How can a small protein grip a surface that offers mostly nonpolar side chains and bare backbone? That is the problem at this site on hydroxymyristoyl-ACP dehydratase from Pseudomonadota, where a proline-rich loop, a hydrophobic stretch of helix and the edge of a strand lie together.

The target sequence is: MPEQARWQTIAADHPALPGHFPGNPIVPGVVLLSQVWDAVCREAGTPLHCTGWPSVKFLAPLLPGVPFRVDVEFGAAQSAKFVCRTAAGTIAQGSVRFSGEKT

The starting design, a 94-residue minibinder, is: QPEEEIEFHEEEFGDGGPFVGVARELSKFRENLRELLEENYLRGKSEKEIDEIVAKADKLAEEFIEKMKKAKSLEEAVEITIEYSKRLEELLNQ

Folding the sequences together gives this model.
Amino acid sequence: MPEQARWQTIAADHPALPGHFPGNPIVPGVVLLSQVWDAVCREAGTPLHCTGWPSVKFLAPLLPGVPFRVDVEFGAAQSAKFVCRTAAGTIAQGSVRFSGEKT
Amino acid sequence: QPEEEIEFHEEEFGDGGPFVGVARELSKFRENLRELLEENYLRGKSEKEIDEIVAKADKLAEEFIEKMKKAKSLEEAVEITIEYSKRLEELLNQ
């Protein structure tokens, strides 16, 4: 799979951006986590139910239009670790719990 | 200048877990609320008009924080964030 095919952006017209924050648009952390969750389900190959976020660390803000990627590593006990990166480095990392079958 | 790392654990934030970006992002916004709004949206308004809008915006921020602390899922947290964004934009464009 091409490296560029794994990079994505949050569009400048995303509905969470106009008031977050006026004059200084920043992708909300929960919007970034929604992309993490999408990546977890895609990598699992089946819909899962998110049950929690035991640990989340935000290291840098993400601006609209800046390319980022989500890397996922499945672990024990229906959990996964994630790392979000831009060209400048890691912007977020942590772990997520879920229920349902990982395939 | 050193970058501030923000780390959150589920036990420290109760059932609302995934709202860590809210705490960091909103705190910065609220520290500079009046200046940010004046520079970007409120030029030409009287001091009284600005005071009223800033007070309403700050009240919206408080409601958002309270809802985010009680959010039980990521989907709910995203919906709350979208609603807050729309309400703040509507307030500023009145």
């Amino acid at each position: 799979m091409p490296e560029q095919a794994r990079w994505q952006t949050i569009a400048a017209d995303h509905p969470a951006l106009p008031g977050h924050f006026p004059g200084n648009p920043i992708v909300p952390g929960v919007v970034l986590l929604s992309q993490v969750w999408d990546a977890v389900c895609r990598e699992a190959g089946t819909p899962l139910h998110c049950t929690g976020w035991p640990s989340v660390k935000f290291l840098a803000p993400l601006l609209p239009g800046v390319p980022f990627r989500v890397d996922v590593e499945f672990g024990a006990a229906q959990s996964a670790k994630f790392v979000c990166r831009t060209a400048a480095g890691t912007i977020a990392q942590g772990s997520v719990r879920f229920s349902g079958e990982k395939t | 200048q050193p970058e501030e790392e923000i780390e959150f654990h589920e036990e420290e934030f109760g059932d609302g877990g995934p709202f860590v970006g809210v705490a960091r992002e909103l705190s910065k916004f609220r520290e500079n609320l009046r200046e940010l709004l004046e520079e970007n949206y409120l030029r030409g308004k009287s001091e009284k008009e600005i005071d009223e809008i800033v007070a309403k915006a700050d009240k919206l921020a408080e409601e958002f924080i309270e809802k985010m602390k009680k959010a039980k899922s990521l989907e709910e947290a995203v919906e709350i964030t979208i609603e807050y964004s729309k309400r703040l934009e509507e307030l500023l464009n009145q």

Every structure and binding outcome here comes from computational prediction, not from measurement. Each mutant is made from the best design so far, called the template, and compared with it.

We begin with R24Y in the binder's first helix, where Arg24 makes no lasting contact with the target. Does binding survive R24Y intact?

Result: Yes, it is predicted to stay intact. Tyrosine finds no steady partner either, which probably explains why trading a charge for an aromatic ring matters so little. The starting design remains the template.

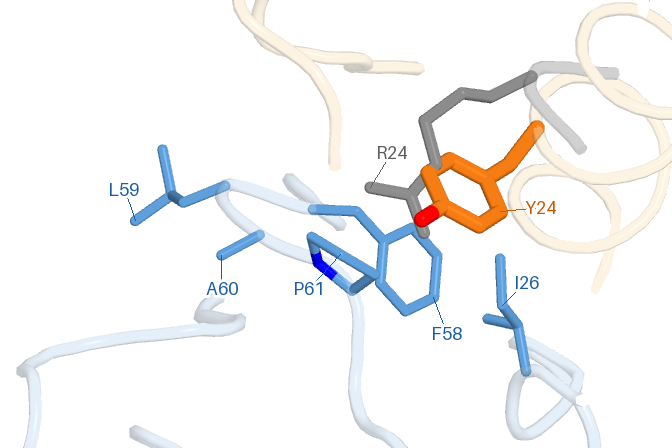
R24Y, with the old side chain in gray, the new one in orange, and target residues Ile26, Phe58, Leu59, Ala60 and Pro61 in blue. Here and below, any dashes link polar atoms that lie close in one sampled model; the text follows the consensus of the predictions, so the two can differ.

Leu74, in the binder's third helix, nestles against target Val30, Leu33, Ser34 and Trp53. How does the L74Y mutant stack up against the template on binding?

Result: Far behind it in the prediction, so leucine stays. The mutant cannot be placed on the target with confidence, leaving no new contacts to inspect. A reasonable inference is that this largely nonpolar patch fits leucine but cannot accommodate a longer, rigid ring tipped with a hydroxyl.

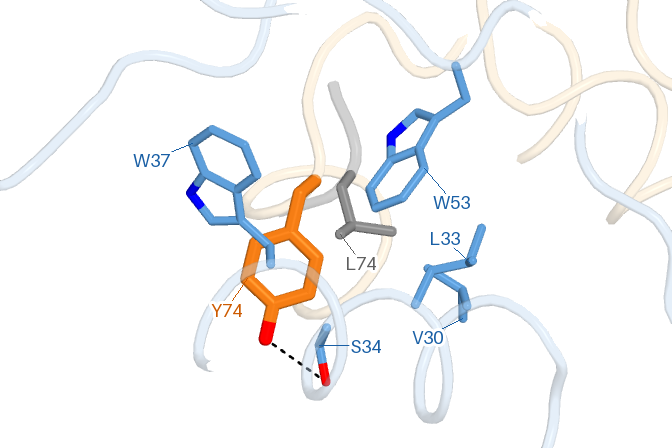
L74Y beside target Val30, Leu33, Ser34, Trp37 and Trp53.

Further along that helix, binder Ile82 rests on Pro15 and Ala16 of the target loop. Is I82L an upgrade or a downgrade for binding?

Result: Neither; it is modelled as a sideways move and is not kept. Leucine touches the same residues, suggesting that either branching pattern serves. The pose shifts, gaining some packing elsewhere while losing contacts along the target strand.

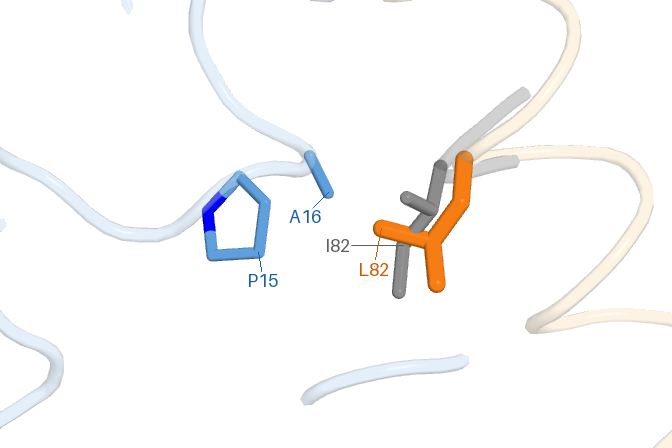
I82L with target Pro15 and Ala16.

Glu25, in the binder's first helix, hydrogen-bonds to target His20 and lies against target Phe21. Does E25D compromise recognition of the target?

Result: No, predicted recognition is essentially unaffected. The shorter aspartate still meets Phe21 but loses the hydrogen bond, which suggests that this bond contributes little. The template keeps Glu25.

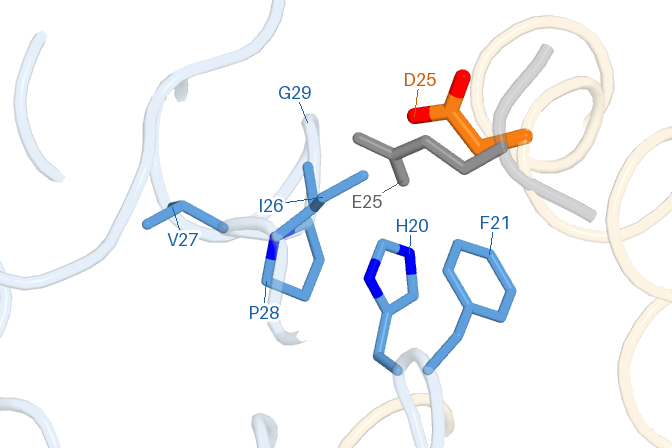
E25D near target His20, Phe21 and Ile26 through Gly29.

In the binder's N-terminal loop, Glu4 only grazes target Phe58 and Leu59. How should E4D be ranked against the template in binding?

Result: Level with it, by the prediction, so the template stands. Aspartate preserves the charge and just brushes Phe58, a small change at what seems a marginal contact.

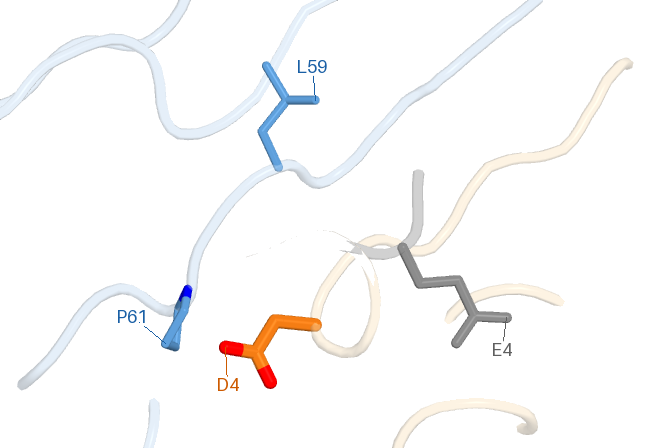
E4D near target Leu59 and Pro61, with the old binder laid onto the new pose.

Nearby, binder Ile6 forms a backbone-to-backbone hydrogen bond with Phe58 in the target strand. What is the consequence of I6F for binding?

Result: Computed binding is about the same, and the mutation is set aside. Phenylalanine retains the hydrogen bond and adds packing against Phe58, but the extra contact brings no clear benefit.

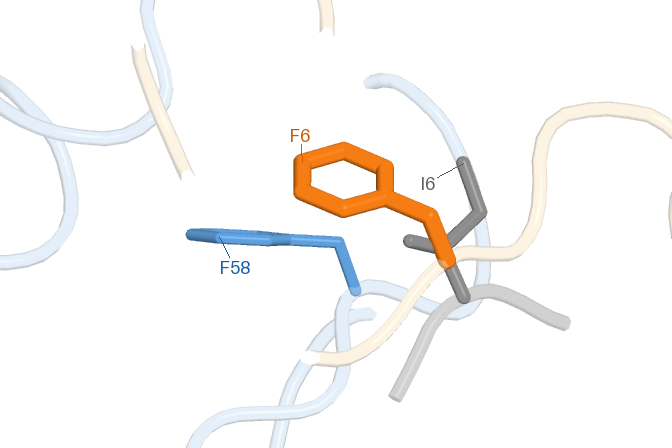
I6F beside target Phe58.

I6L changes the same binder residue, whose backbone pairs with target Phe58, to its isomer. Does binding survive I6L intact?

Result: Yes, it is expected to hold. The pose shifts, the backbone bond disappears, and leucine settles against target Ile26. The loop seems to have alternative arrangements of similar merit. Ile6 stays in the template.

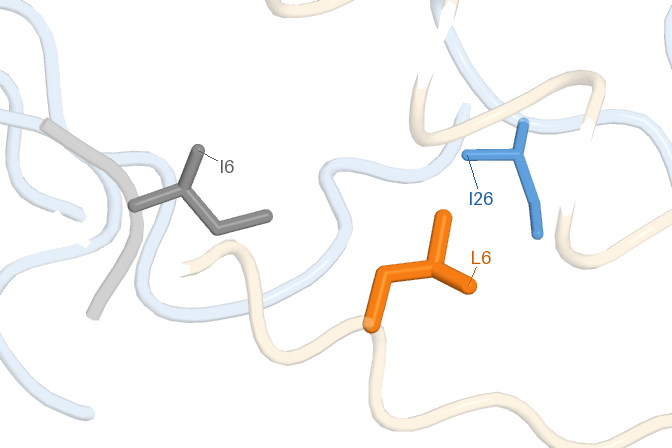
I6L with target Ile26, the old binder superimposed on the new pose.

E25F returns to binder Glu25, the partner of target His20 and Phe21, and replaces the acid with an aromatic ring. How does this mutant stack up against the template?

Result: Roughly level in predicted binding, and it is not adopted. Phenylalanine makes no persistent contact with the target. Together with E25D, this suggests that the interface depends little on position 25.

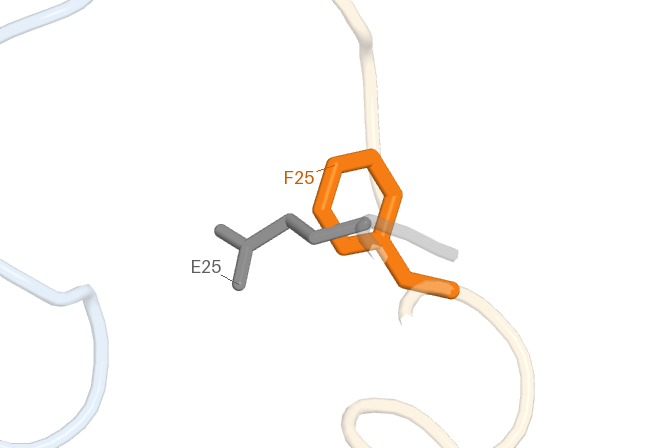
E25F, with the old binder laid onto the new pose and no target residue close enough to draw.

Binder Pro18 sits in the first helix and touches target Trp53. For binding, is P18L an upgrade or a downgrade?

Result: A predicted upgrade, and this mutant becomes the template. Leu18 keeps the contact with Trp53 and also reaches target Leu33 and Val56. Its longer nonpolar side chain probably fills the space between the target's helix and strand better than proline's compact ring does. The pose also shifts: binder Ile6 loses its backbone bond to target Phe58, while binder Phe8 picks up target Leu59, Ala60 and Pro61.

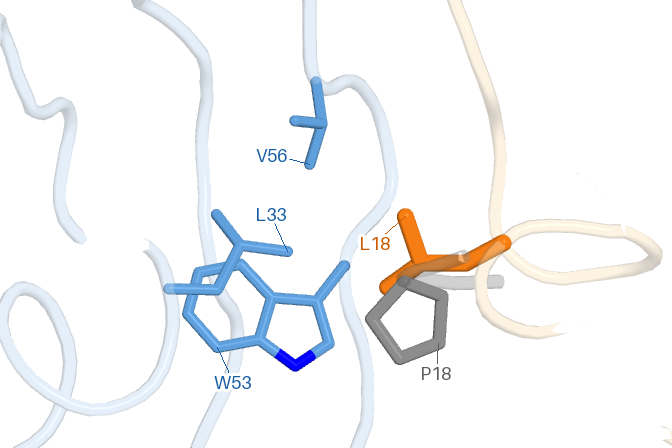
P18L with target Leu33, Trp53 and Val56.

Lys86, in the binder's third helix, makes only glancing contact with target Pro15. Does K86W compromise recognition of the target?

Result: Yes, modelled recognition is compromised, and lysine is retained. Tryptophan hydrogen-bonds to the backbone of target Pro15 and lies against both that residue and target Pro18. However, the pose moves, and binder Phe8 trades its contacts with target Leu59 through Pro61 for Val56. The rearrangement may outweigh the local gain, though the contacts alone do not explain the decline.

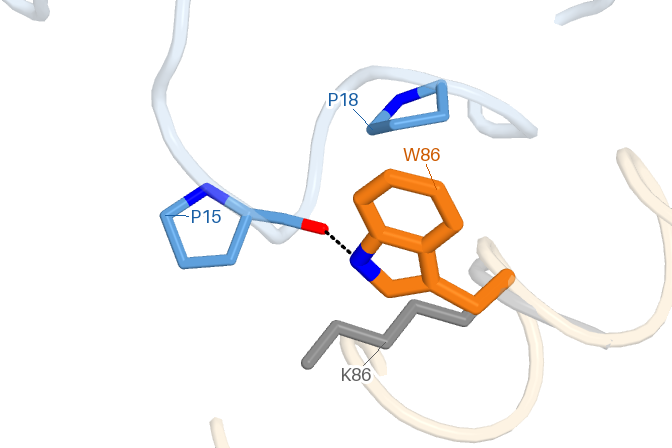
K86W beside target Pro15 and Pro18.

In the template's first helix, Leu26 leans on target His20 and Phe21. Where should L26V rank against the template in binding?

Result: Level with it in the prediction, so Leu26 remains. The smaller valine gives up His20 but still meets Phe21, and that nonpolar contact may be all this position needs.

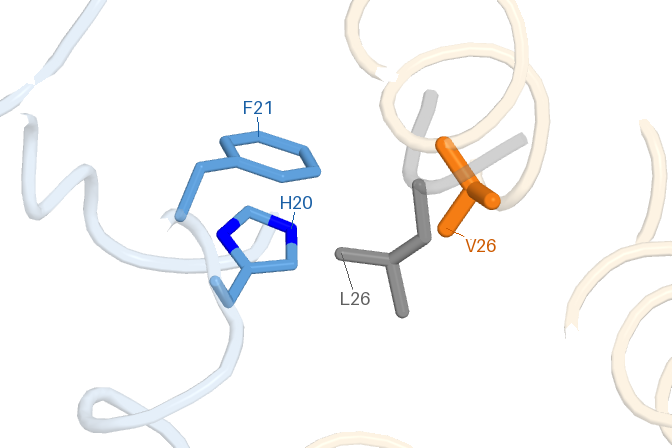
L26V with target His20 and Phe21.

Binder Glu5, in the N-terminal loop, forms a salt bridge with target Lys57 in the starting design, but in the current template it merely skims target Asn24. What does E5Y mean for binding?

Result: Enhanced binding is predicted, and E5Y joins P18L in the template. Tyr5 itself has no stable target contact, so the benefit is probably indirect. In the shifted pose, binder Tyr84 meets target Gly19 and hydrogen-bonds to its backbone. Binder Phe8 moves from target Leu59 through Pro61 to Val56, but it also does so in K86W, so that move alone explains neither outcome.

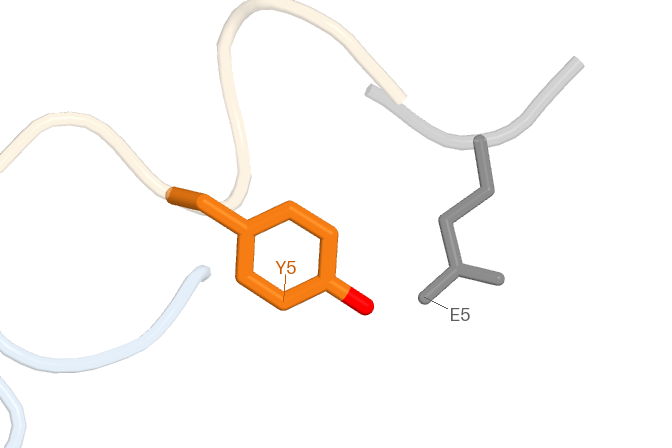
E5Y, with the old binder superimposed on the new pose and no target residue within drawing range.

Leu36, in the binder's first helix, presses against Pro22 of the target loop. Does binding survive L36S intact?

Result: No, it is predicted to weaken sharply, and the mutation is dropped. Small, polar serine scarcely reaches Pro22, and new contacts between binder Tyr5 and target Lys57 do not compensate. The likely cost is lost nonpolar cover for the proline ring, perhaps along with a less stable helix.

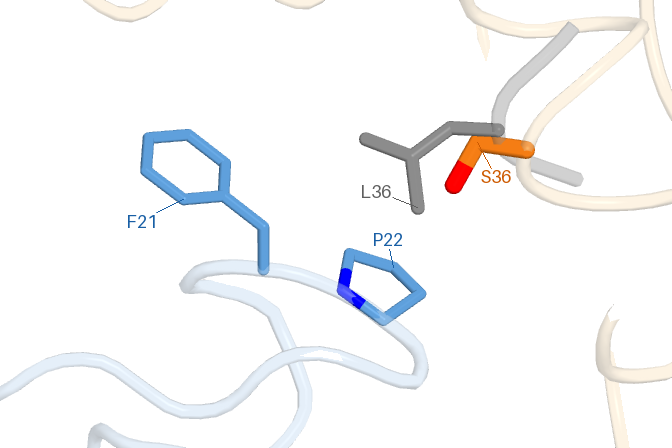
L36S near target Phe21 and Pro22.

Phe8, in the binder's N-terminal loop, now lies against Val56 and Phe58 of the target strand. How does F8K stack up against the template on binding?

Result: Far behind it, as modelled, so phenylalanine stays. Lysine finds no steady hold on the target, and binder Tyr84 loses its hydrogen bond to target Gly19. A flexible, charged side chain is presumably a poor substitute for a ring that anchors the loop on a hydrophobic surface.

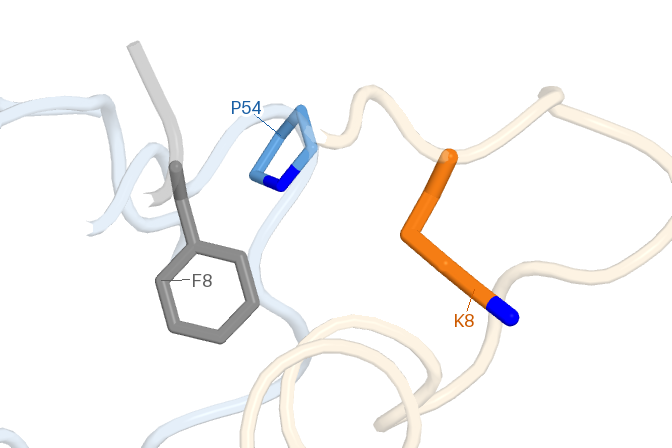
F8K with target Pro54, the old binder laid onto the new pose.

In the same loop, binder Ile6 now touches target Phe58 without the original backbone bond. Is I6Y an upgrade or a downgrade for binding?

Result: Neither; the prediction is a sideways move, leaving the template unchanged. Tyrosine keeps the packing and restores the backbone bond, while binder His9 gains a hydrogen bond to target Ser55. Such bonds may offer little net gain because they replace bonds to water, consistent with the tolerance of both I6F and I6L.

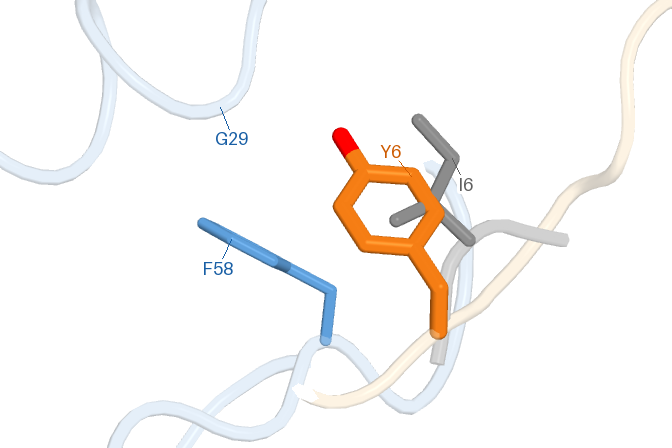
I6Y beside target Gly29 and Phe58.

Gln1, at the binder's N terminus, has no consistent contact with the target. Does Q1N compromise recognition?

Result: Yes, predicted recognition is severely compromised, and Gln1 is retained. Asparagine has no consistent contact either. Elsewhere, binder Val22 gains packing with target Gly29 and Phe58, and binder Tyr84 loses its bond to target Gly19. These changes do not readily explain so large an effect from shortening a terminal side chain.

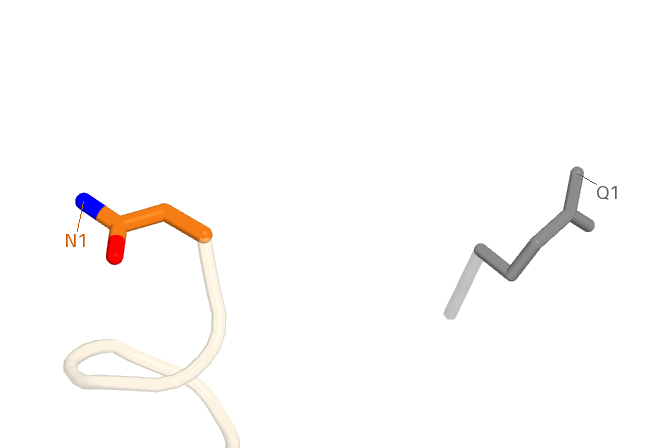
Q1N, with the old binder laid onto the new pose and no target residue near enough to show.

The best design overall carries P18L and E5Y. Its interface is modelled with confidence, and it is predicted to bind far better than the starting design.

Its sequence is: QPEEYIEFHEEEFGDGGLFVGVARELSKFRENLRELLEENYLRGKSEKEIDEIVAKADKLAEEFIEKMKKAKSLEEAVEITIEYSKRLEELLNQ

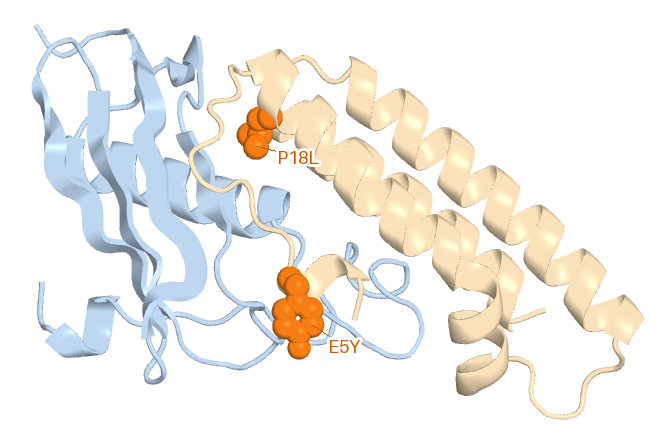
The whole final complex, with the target in pale blue, the binder in pale orange, and the side chains changed by P18L and E5Y as orange spheres.

What, then, does this target want from a binder? The predictions favor well-fitted nonpolar side chains. Binder Leu18 and Leu74 supply aliphatic packing around target Leu33 and Trp53, binder Phe8 lays a ring against target Val56 and Phe58, and binder Leu36 covers target Pro22 alongside binder Phe29, Leu37, Tyr41 and Leu88. Binder Tyr84 and Ser85 add hydrogen bonds to the backbone of the target loop, although neither is tested by mutation. The predictions also favor tyrosine over glutamate at binder position 5 and glutamine over asparagine at position 1, for reasons that direct contacts do not reveal.

There is more freedom at binder positions 6, 26 and 82, which accept the hydrophobic alternatives tried, and at 4, 24 and 25, where the mutations make little difference. What the predictions discourage is a charged side chain like lysine at 8, a small polar one like serine at 36, a bulky ring like tyrosine at 74, and tryptophan at 86, where added local contacts accompany a shifted pose and weaker predicted binding.